The starting design was a 92-residue minibinder that rested its β-strands against those of its target, an Activator of Hsp90 ATPase homologue 1/2-like C-terminal domain-containing protein from Caulobacteraceae.

Target sequence: MTDVASPTPSPATSVVQDDELLIERIFDAPRDLVFSVWTQPEHLMRWWGPKTFTAIGIEQDFRVGGAYRFGMRSEEGREIWKSGVYQEIVPGERIVMTFRWEDGAWDVDNLVTVTFLPMASGRTLLRFHQTPFKTVTARDSHIGGWTSLFEKLTTYLETVQ

Starting binder sequence: MTLAEKIFEFVKKFYRELADEIEEETGEPVDLKSYEEPGTSFFKDEDGYILASLMSSGDVAFTNPQGRVYYFSADDDDEFDEEEFEERYLPR

Structure prediction before any mutation:
Amino acid sequence: MTDVASPTPSPATSVVQDDELLIERIFDAPRDLVFSVWTQPEHLMRWWGPKTFTAIGIEQDFRVGGAYRFGMRSEEGREIWKSGVYQEIVPGERIVMTFRWEDGAWDVDNLVTVTFLPMASGRTLLRFHQTPFKTVTARDSHIGGWTSLFEKLTTYLETVQ
Amino acid sequence: MTLAEKIFEFVKKFYRELADEIEEETGEPVDLKSYEEPGTSFFKDEDGYILASLMSSGDVAFTNPQGRVYYFSADDDDEFDEEEFEERYLPR
């Protein structure tokens, strides 16, 4: 049993396009806890951001049509903010939101879907989908950032159980 | 089929056989279900919880009857022996 980089898609089922990313992670926590940690500002302020970033602001009107704005600061002191609008919220199950970097990074203006699926073991399979990206370089940079952020979520979930 | 695909199919077979045994003993059917989403196949128990997933990466994850979760990479190309696999990963 090994952890390896994401391989090419299976030809027998479905295809992830060059302009999208899909990341799937198993978290050792119940589905409702993972959802609450992902959505409550007091949790987000403690863990949000890739490993070299710290959360500096979590602003959200957590309802369909509500706006959100999450800020983080790098070790060098650079502040960056993402923002968008919630388009769908199915409590405990799914969140759909628009996404952009406020400084215009990567020229990103796209859609994120986060799905929280309960496993029979009592763990959670999280599906993170984001599309479209204008370049493969932007898509791959975001895969790196999200992967780092999911490592922090894994560690954070250990602290709140 | 890749090793991950063989594992996914075998875990489904294993749980369907277990479900058949339970029905024979209890008289009540056990309703296991397959689902497809873009990039991902799921096999679920009757309560809707995932027993196995063939992921968009080509990786497979599954839980065994004791609640342990196993993960096999799409890059893993070992030979697949059903009896050895079941003994090692799917103990009752």

All structures and effects here were computed, by comparing predicted interfaces, and none was measured.

Binder Ile50 made backbone hydrogen bonds with target Pro118 and Ala120, and binder Phe42, Ile50 and Met55 gathered around target Leu125. Nearby, binder Thr40 hydrogen-bonded to target Glu24 and Arg127. Each variant was built on the best design so far, the incumbent, and compared with it. All substitutions were in the binder.

## Variant 1: positions 56 and 58

In p.Ser56Met + p.Gly58Ile, the replaced loop serine had touched target Leu22 and hydrogen-bonded to target Glu24, while the glycine had no stable contact. Predicted binding was far down against the incumbent. No reliable pose emerged. Losing the hydroxyl or crowding the start of strand 4 could have been responsible.

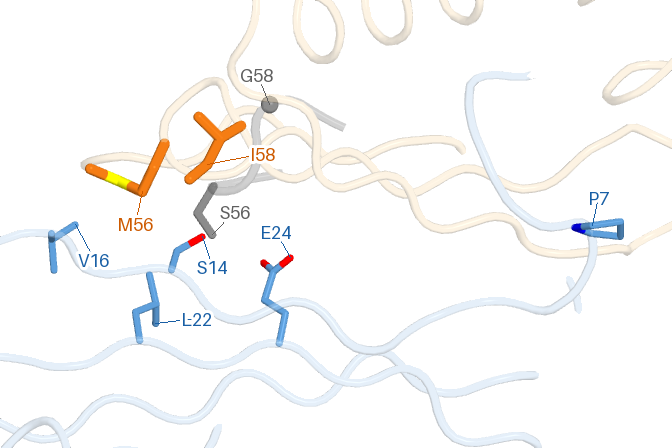
Close-up of p.Ser56Met + p.Gly58Ile, with old side chains gray, new ones orange, and target Pro7, Ser14, Val16, Leu22 and Glu24 blue. The close-ups each come from a single predicted structure, whose polar contacts are dashed; the description keeps to bonds found in a majority of the models.

## Variant 2: positions 42 and 74

The pair p.Phe42Val + p.Ala74Arg changed a strand 2 ring lying against target Leu117 and Leu125, and a loop alanine without a steady partner. The predicted direction for binding was steeply downward. The binder could not be placed with confidence, perhaps because valine was too short to cover those leucines.

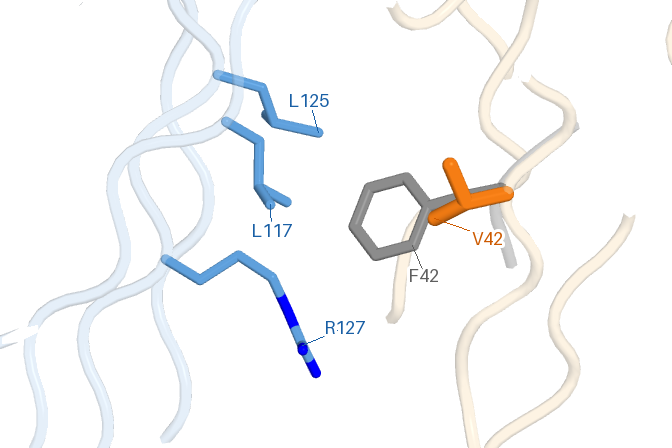
Close-up of p.Phe42Val with target Leu117, Leu125 and Arg127.

## Variant 3: positions 50, 61 and 67

Next came p.Ile50Met + p.Ala61Phe + p.Gly67Gln. The isoleucine had nestled against target Leu117, Met119 and Leu125; the alanine and glycine grazed target Ile26 and Ser121, respectively. The set was predicted to weaken binding greatly, and the pose became uncertain. Flexible methionine may have supported the strand pairing less well than β-branched isoleucine, although both small residues also grew considerably.

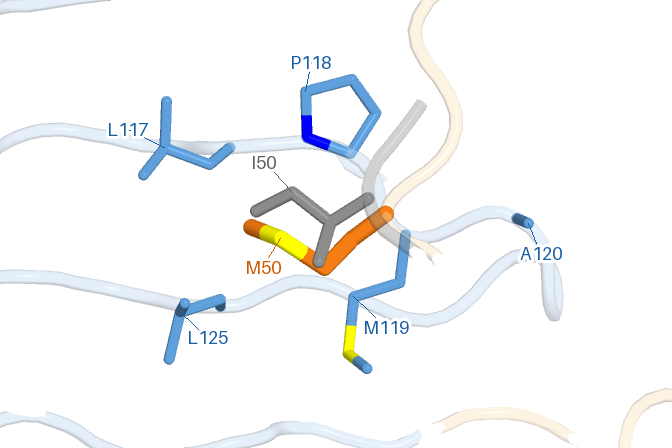
The p.Ile50Met substitution laid onto the incumbent's pose, with target Leu117, Pro118, Met119, Ala120 and Leu125.

## Variant 4: positions 45 and 75

With p.Asp45Phe + p.Asp75Asn, the binder lost two negative charges. Its Asp45 had only brushed target Ala120, and its Asp75 had no lasting contact. Computed binding fell far below the incumbent's. There was no dependable pose, and such sparse original contacts did not explain the loss.

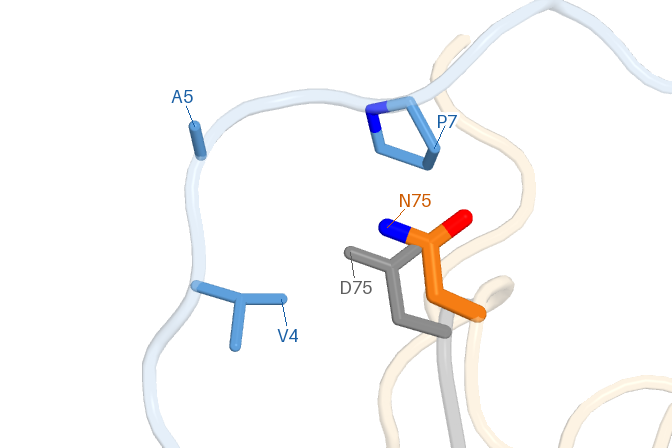
The p.Asp75Asn substitution laid onto the incumbent's pose, with target Val4, Ala5 and Pro7.

## Variant 5: positions 37 and 70

In p.Glu37His + p.Tyr70Arg, the strand 1 glutamate had rested against target Arg127, whereas the strand 5 tyrosine had no regular partner. Expected binding went sharply downward, with no trustworthy pose. Removing an acid beside an arginine plausibly cost attraction, and replacing the tyrosine may have unsettled the binder's own fold.

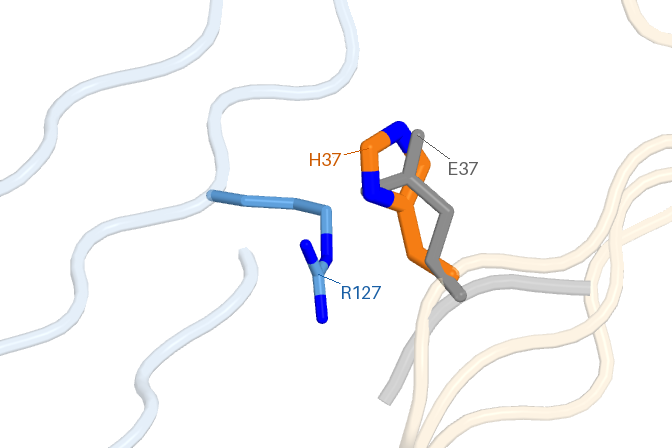
The p.Glu37His substitution laid onto the incumbent's pose, with target Arg127.

## Variant 6: positions 61 and 71

The substitutions p.Ala61Tyr + p.Tyr71His altered the alanine that skimmed target Ile26 and a strand 5 tyrosine without consistent contact. They weakened modelled binding. The placement was too uncertain to read new contacts, but a ring at binder position 61 may again have been too bulky.

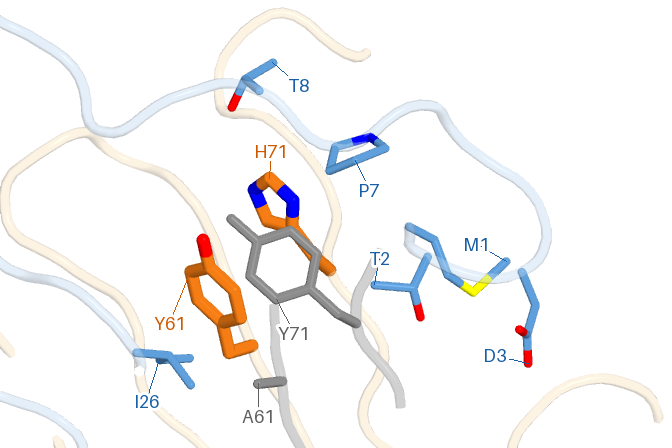
Close-up of p.Ala61Tyr + p.Tyr71His with target Met1, Thr2, Asp3, Pro7, Thr8 and Ile26.

## Variant 7: positions 3, 42 and 55

This variant carried p.Leu3Lys + p.Phe42Tyr + p.Met55Phe. The helical leucine had no stable target contact, the phenylalanine covered target Leu117 and Leu125, and the methionine met target Glu24, Ile26 and Leu125. Predicted binding was up, and the variant became the incumbent.

In a shifted pose, binder Tyr42 kept the leucine contacts and added a hydrogen bond to target Glu24. Binder Phe55 lay against target Ala12, Glu24 and Leu125. Binder Ser56 traded a hydrogen bond to target Glu24 for one to target Ser14, and binder Thr63 reached target Ala120 and Ser121. Tyrosine seemed suited to a hydrophobic patch bordered by an acid, though its contribution was not isolated.

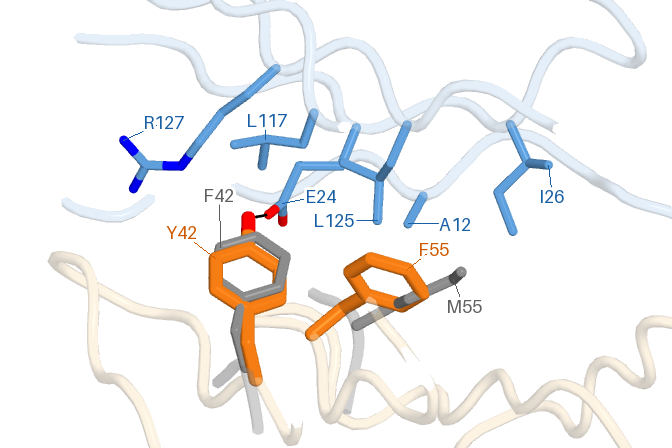
Close-up of p.Phe42Tyr + p.Met55Phe with target Ala12, Glu24, Ile26, Leu117, Leu125 and Arg127.

## Variant 8: positions 20, 44 and 55

In p.Asp20Glu + p.Lys44Val + p.Phe55Met, only the phenylalanine had steadily touched the target, at Ala12, Glu24 and Leu125. The computed direction for binding was downward. The binder adopted a different pose, in which its Met55 had no lasting contact, its Val44 grazed target Ile26 and its Glu20 stayed unengaged. The repositioning may have mattered more than any single side chain.

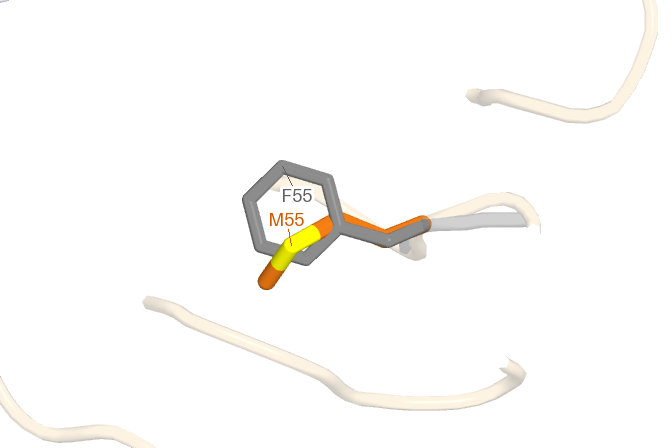
Close-up of p.Phe55Met, with the old binder laid onto the new pose and no target residue near enough to draw.

## Variant 9: positions 51 and 76

The pair p.Leu51Phe + p.Asp76Glu replaced residues that lightly touched target Ala120 and Asp3, respectively. It was predicted to weaken binding. Binder Phe51 settled against target Ala120, and binder Tyr42 gained a hydrogen bond to target Arg127. However, binder Glu76 had no steady partner and binder Ile50 left target Leu125, so lost central packing may have outweighed the additions.

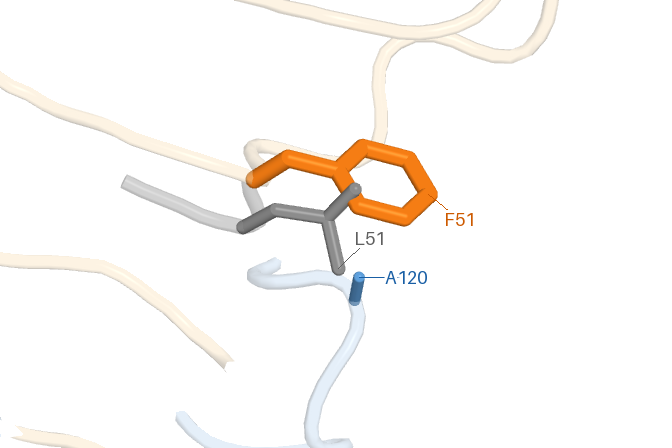
Close-up of p.Leu51Phe with target Ala120.

## Variant 10: positions 45, 78 and 85

In p.Asp45Met + p.Asp78Val + p.Phe85Val, the aspartates had brushed target Ala120 and Met1, respectively, and the helix 2 phenylalanine had no regular contact. Modelled binding was far down against the incumbent. No credible pose remained, and the contacts offered little explanation. As in variant 4, binder Asp45 had turned hydrophobic and negative charge had been removed.

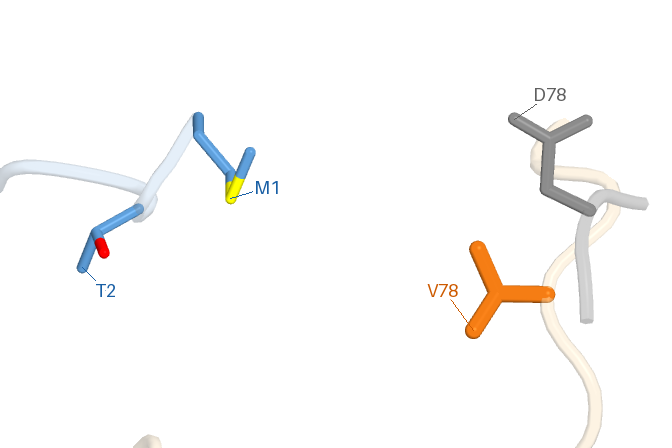
Close-up of p.Asp78Val with target Met1 and Thr2.

## Variant 11: positions 40, 67 and 70

Next was p.Thr40Tyr + p.Gly67His + p.Tyr70Val. The threonine had hydrogen-bonded to target Glu24, the glycine skimmed target Ser121, and the tyrosine lacked a stable partner. The binding prediction pointed steeply downward, and the pose was unresolved. A tyrosine at binder position 40 would probably hold its hydroxyl too far out to reproduce threonine's bond.

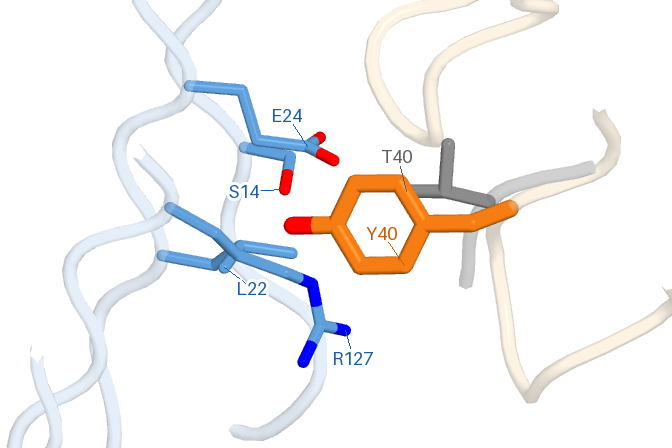
The p.Thr40Tyr substitution laid onto the incumbent's pose, with target Ser14, Leu22, Glu24 and Arg127.

## Variant 12: positions 49, 69 and 71

The set p.Tyr49Asn + p.Val69Glu + p.Tyr71His changed packing residues. Binder Tyr49 had covered target Pro118, Met119 and Ala120; binder Val69 met target Met119 and Arg123; and binder Tyr71 touched target Ser10. The substitutions weakened predicted binding.

Binder Glu69 formed a salt bridge with target Arg123 and a hydrogen bond to target Ser121. Yet binder Asn49 retained only target Ala120, and binder His71 merely grazed the target's N-terminal stretch. Salt bridges compete with water, so this one may not have repaid the lost aromatic packing.

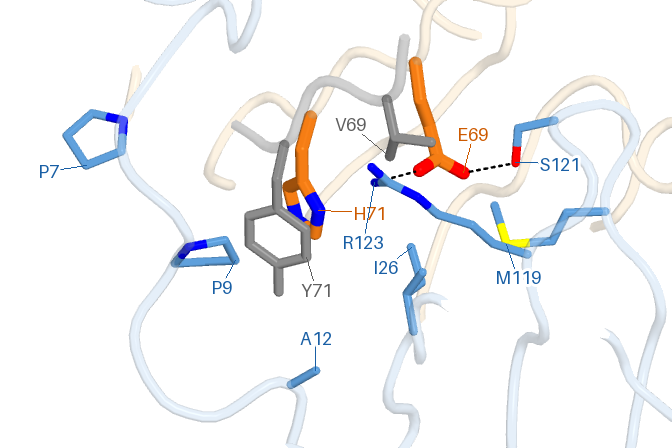
Close-up of p.Val69Glu + p.Tyr71His with target Pro7, Pro9, Ala12, Ile26, Met119, Ser121 and Arg123.

## Variant 13: positions 40 and 81

In p.Thr40Tyr + p.Asp81Ile, the threonine bonded to target Glu24 was replaced alongside a loop aspartate with no persistent contact. Expected binding dropped far below the incumbent's, without a reliable pose. The same result with different companions made p.Thr40Tyr the likelier cause.

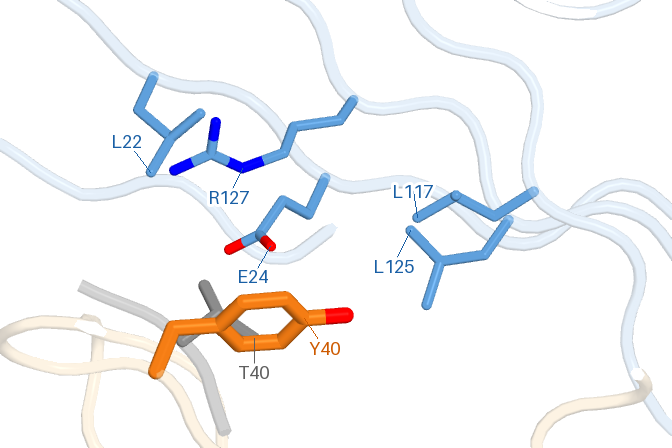
The p.Thr40Tyr substitution laid onto the incumbent's pose, with target Leu22, Glu24, Leu117, Leu125 and Arg127.

## Variant 14: positions 37 and 84

The pair p.Glu37Pro + p.Glu84Arg removed a glutamate that now only brushed target Arg127 and another, in helix 2, without steady contact. The direction of computed binding was sharply downward. The complex could not be modelled confidently. Proline, which lacks a backbone amide hydrogen, may have disrupted strand 1, and the charge changes could also have contributed.

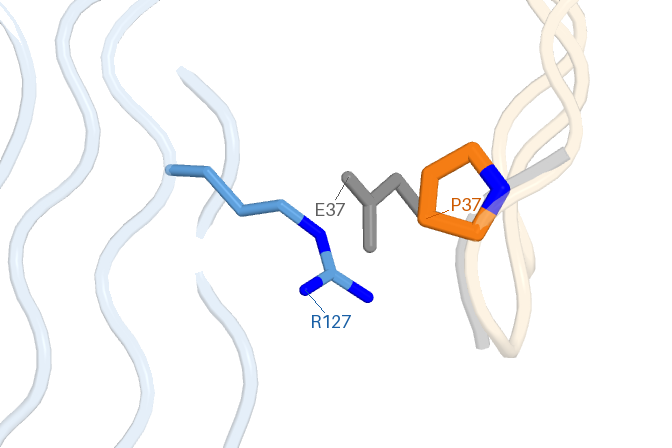
The p.Glu37Pro substitution laid onto the incumbent's pose, with target Arg127.

## Variant 15: positions 40, 50 and 63

In p.Thr40Ile + p.Ile50Met + p.Thr63His, every site lay at the interface. Binder Thr40 had bonded to target Glu24, binder Ile50 paired with the target backbone and touched its Leu117, Met119 and Leu125, and binder Thr63 met target Ala120 and Ser121. The set was predicted to weaken binding severely, leaving no dependable pose. Isoleucine lacks threonine's hydroxyl, and p.Ile50Met had accompanied an earlier loss, so either was a plausible cause.

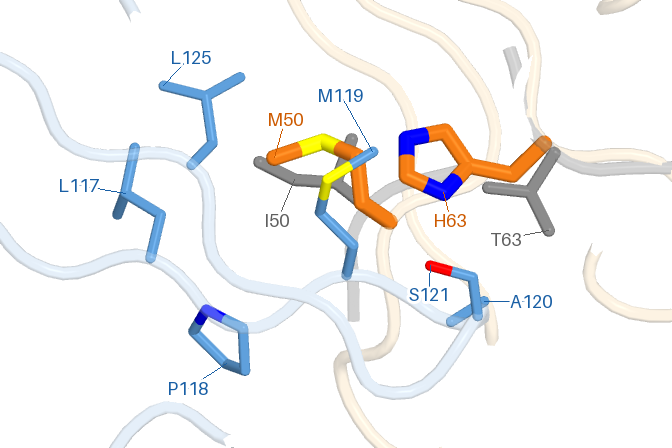
The p.Ile50Met + p.Thr63His substitutions laid onto the incumbent's pose, with target Leu117, Pro118, Met119, Ala120, Ser121 and Leu125.

## Variant 16: positions 53 and 55

Both substitutions in p.Ser53Val + p.Phe55Met fell on strand 3. The serine had scarcely reached target Leu125, while the phenylalanine lay against target Ala12, Glu24 and Leu125. Predicted binding rose far above the incumbent's, and this variant took its place.

Binder Val53 now pressed against target Leu125, and binder Met55 against target Glu24 and Ile26. As the pose shifted, binder Glu37 gained a salt bridge with target Arg127. Binder Ser56 regained target Leu22 and a backbone hydrogen bond to target Glu24, giving up target Ser14. Binder Tyr42 lost its bond to target Glu24, and binder Ile50 left target Leu117.

Valine favors strands and offers a leucine more nonpolar surface than serine does. Since p.Phe55Met had also appeared in the poorer variant 8, valine was the likelier driver, though it was never tested alone.

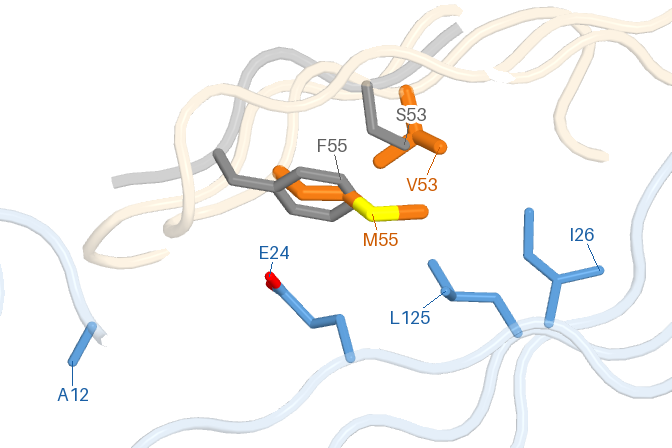
Close-up of p.Ser53Val + p.Phe55Met with target Ala12, Glu24, Ile26 and Leu125.

## Variant 17: positions 39 and 61

The pair p.Gly39Phe + p.Ala61Leu enlarged residues that had grazed target Val15 and Ile26, respectively. Modelled binding moved steeply downward. Binder Phe39 reached target Val16 and Leu22, binder Leu61 met target Ile26, and binder Ile50 regained target Leu117. But the pose shifted, binder Glu37 lost its salt bridge, and binder Met55 left target Ile26. The added bulk probably displaced more useful contacts than it made.

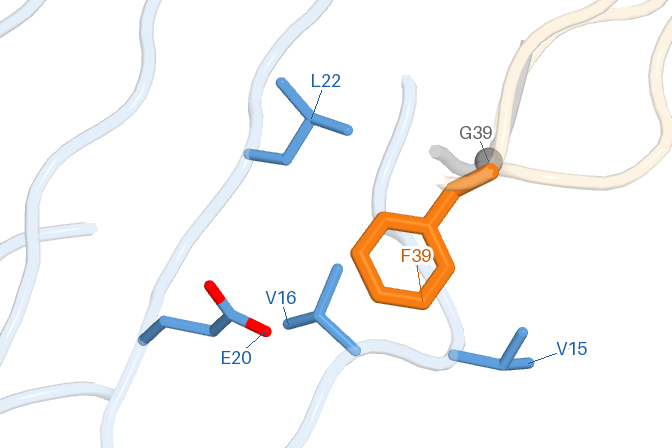
Close-up of p.Gly39Phe with target Val15, Val16, Glu20 and Leu22.

## What the predictions favored

The best design overall was variant 16: MTKAEKIFEFVKKFYRELADEIEEETGEPVDLKSYEEPGTSYFKDEDGYILAVLMSSGDVAFTNPQGRVYYFSADDDDEFDEEEFEERYLPR

It differed from the start by p.Leu3Lys + p.Phe42Tyr + p.Ser53Val, with position 55 back at methionine. Its predicted binding was far better than the start's, and its interface was modelled with confidence.

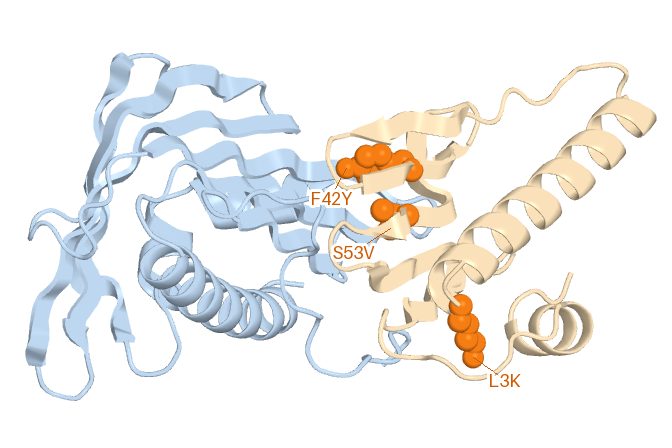
The whole final complex, with the target pale blue, the binder pale orange and side chains that differ from the start as orange spheres.

The predictions favored close hydrophobic cover over target Leu117, Met119 and Leu125. On the binder, that meant an aromatic ring at 42, valine at 53 and isoleucine at 50, whose backbone paired with target Pro118 and Ala120. Binder Tyr49 extended the cover over target residues 118 to 120, and binder Met55 reached target Ile26, although the choice between methionine and phenylalanine at 55 was never isolated.

Beside that patch, they favored short hydroxyl-bearing binder residues at 40 and 56 for target Glu24, and glutamate at 37 for target Arg127, which also bonded to binder Thr40 and the backbone of binder Pro38.

Because substitutions always came in groups, the warnings remained inferences. In the binder, the predictions argued against bulk at 39, 40, 56, 61 and 67, methionine at 50, loss of the rings at 42 and 49, and removal of the acids at 37 and 45.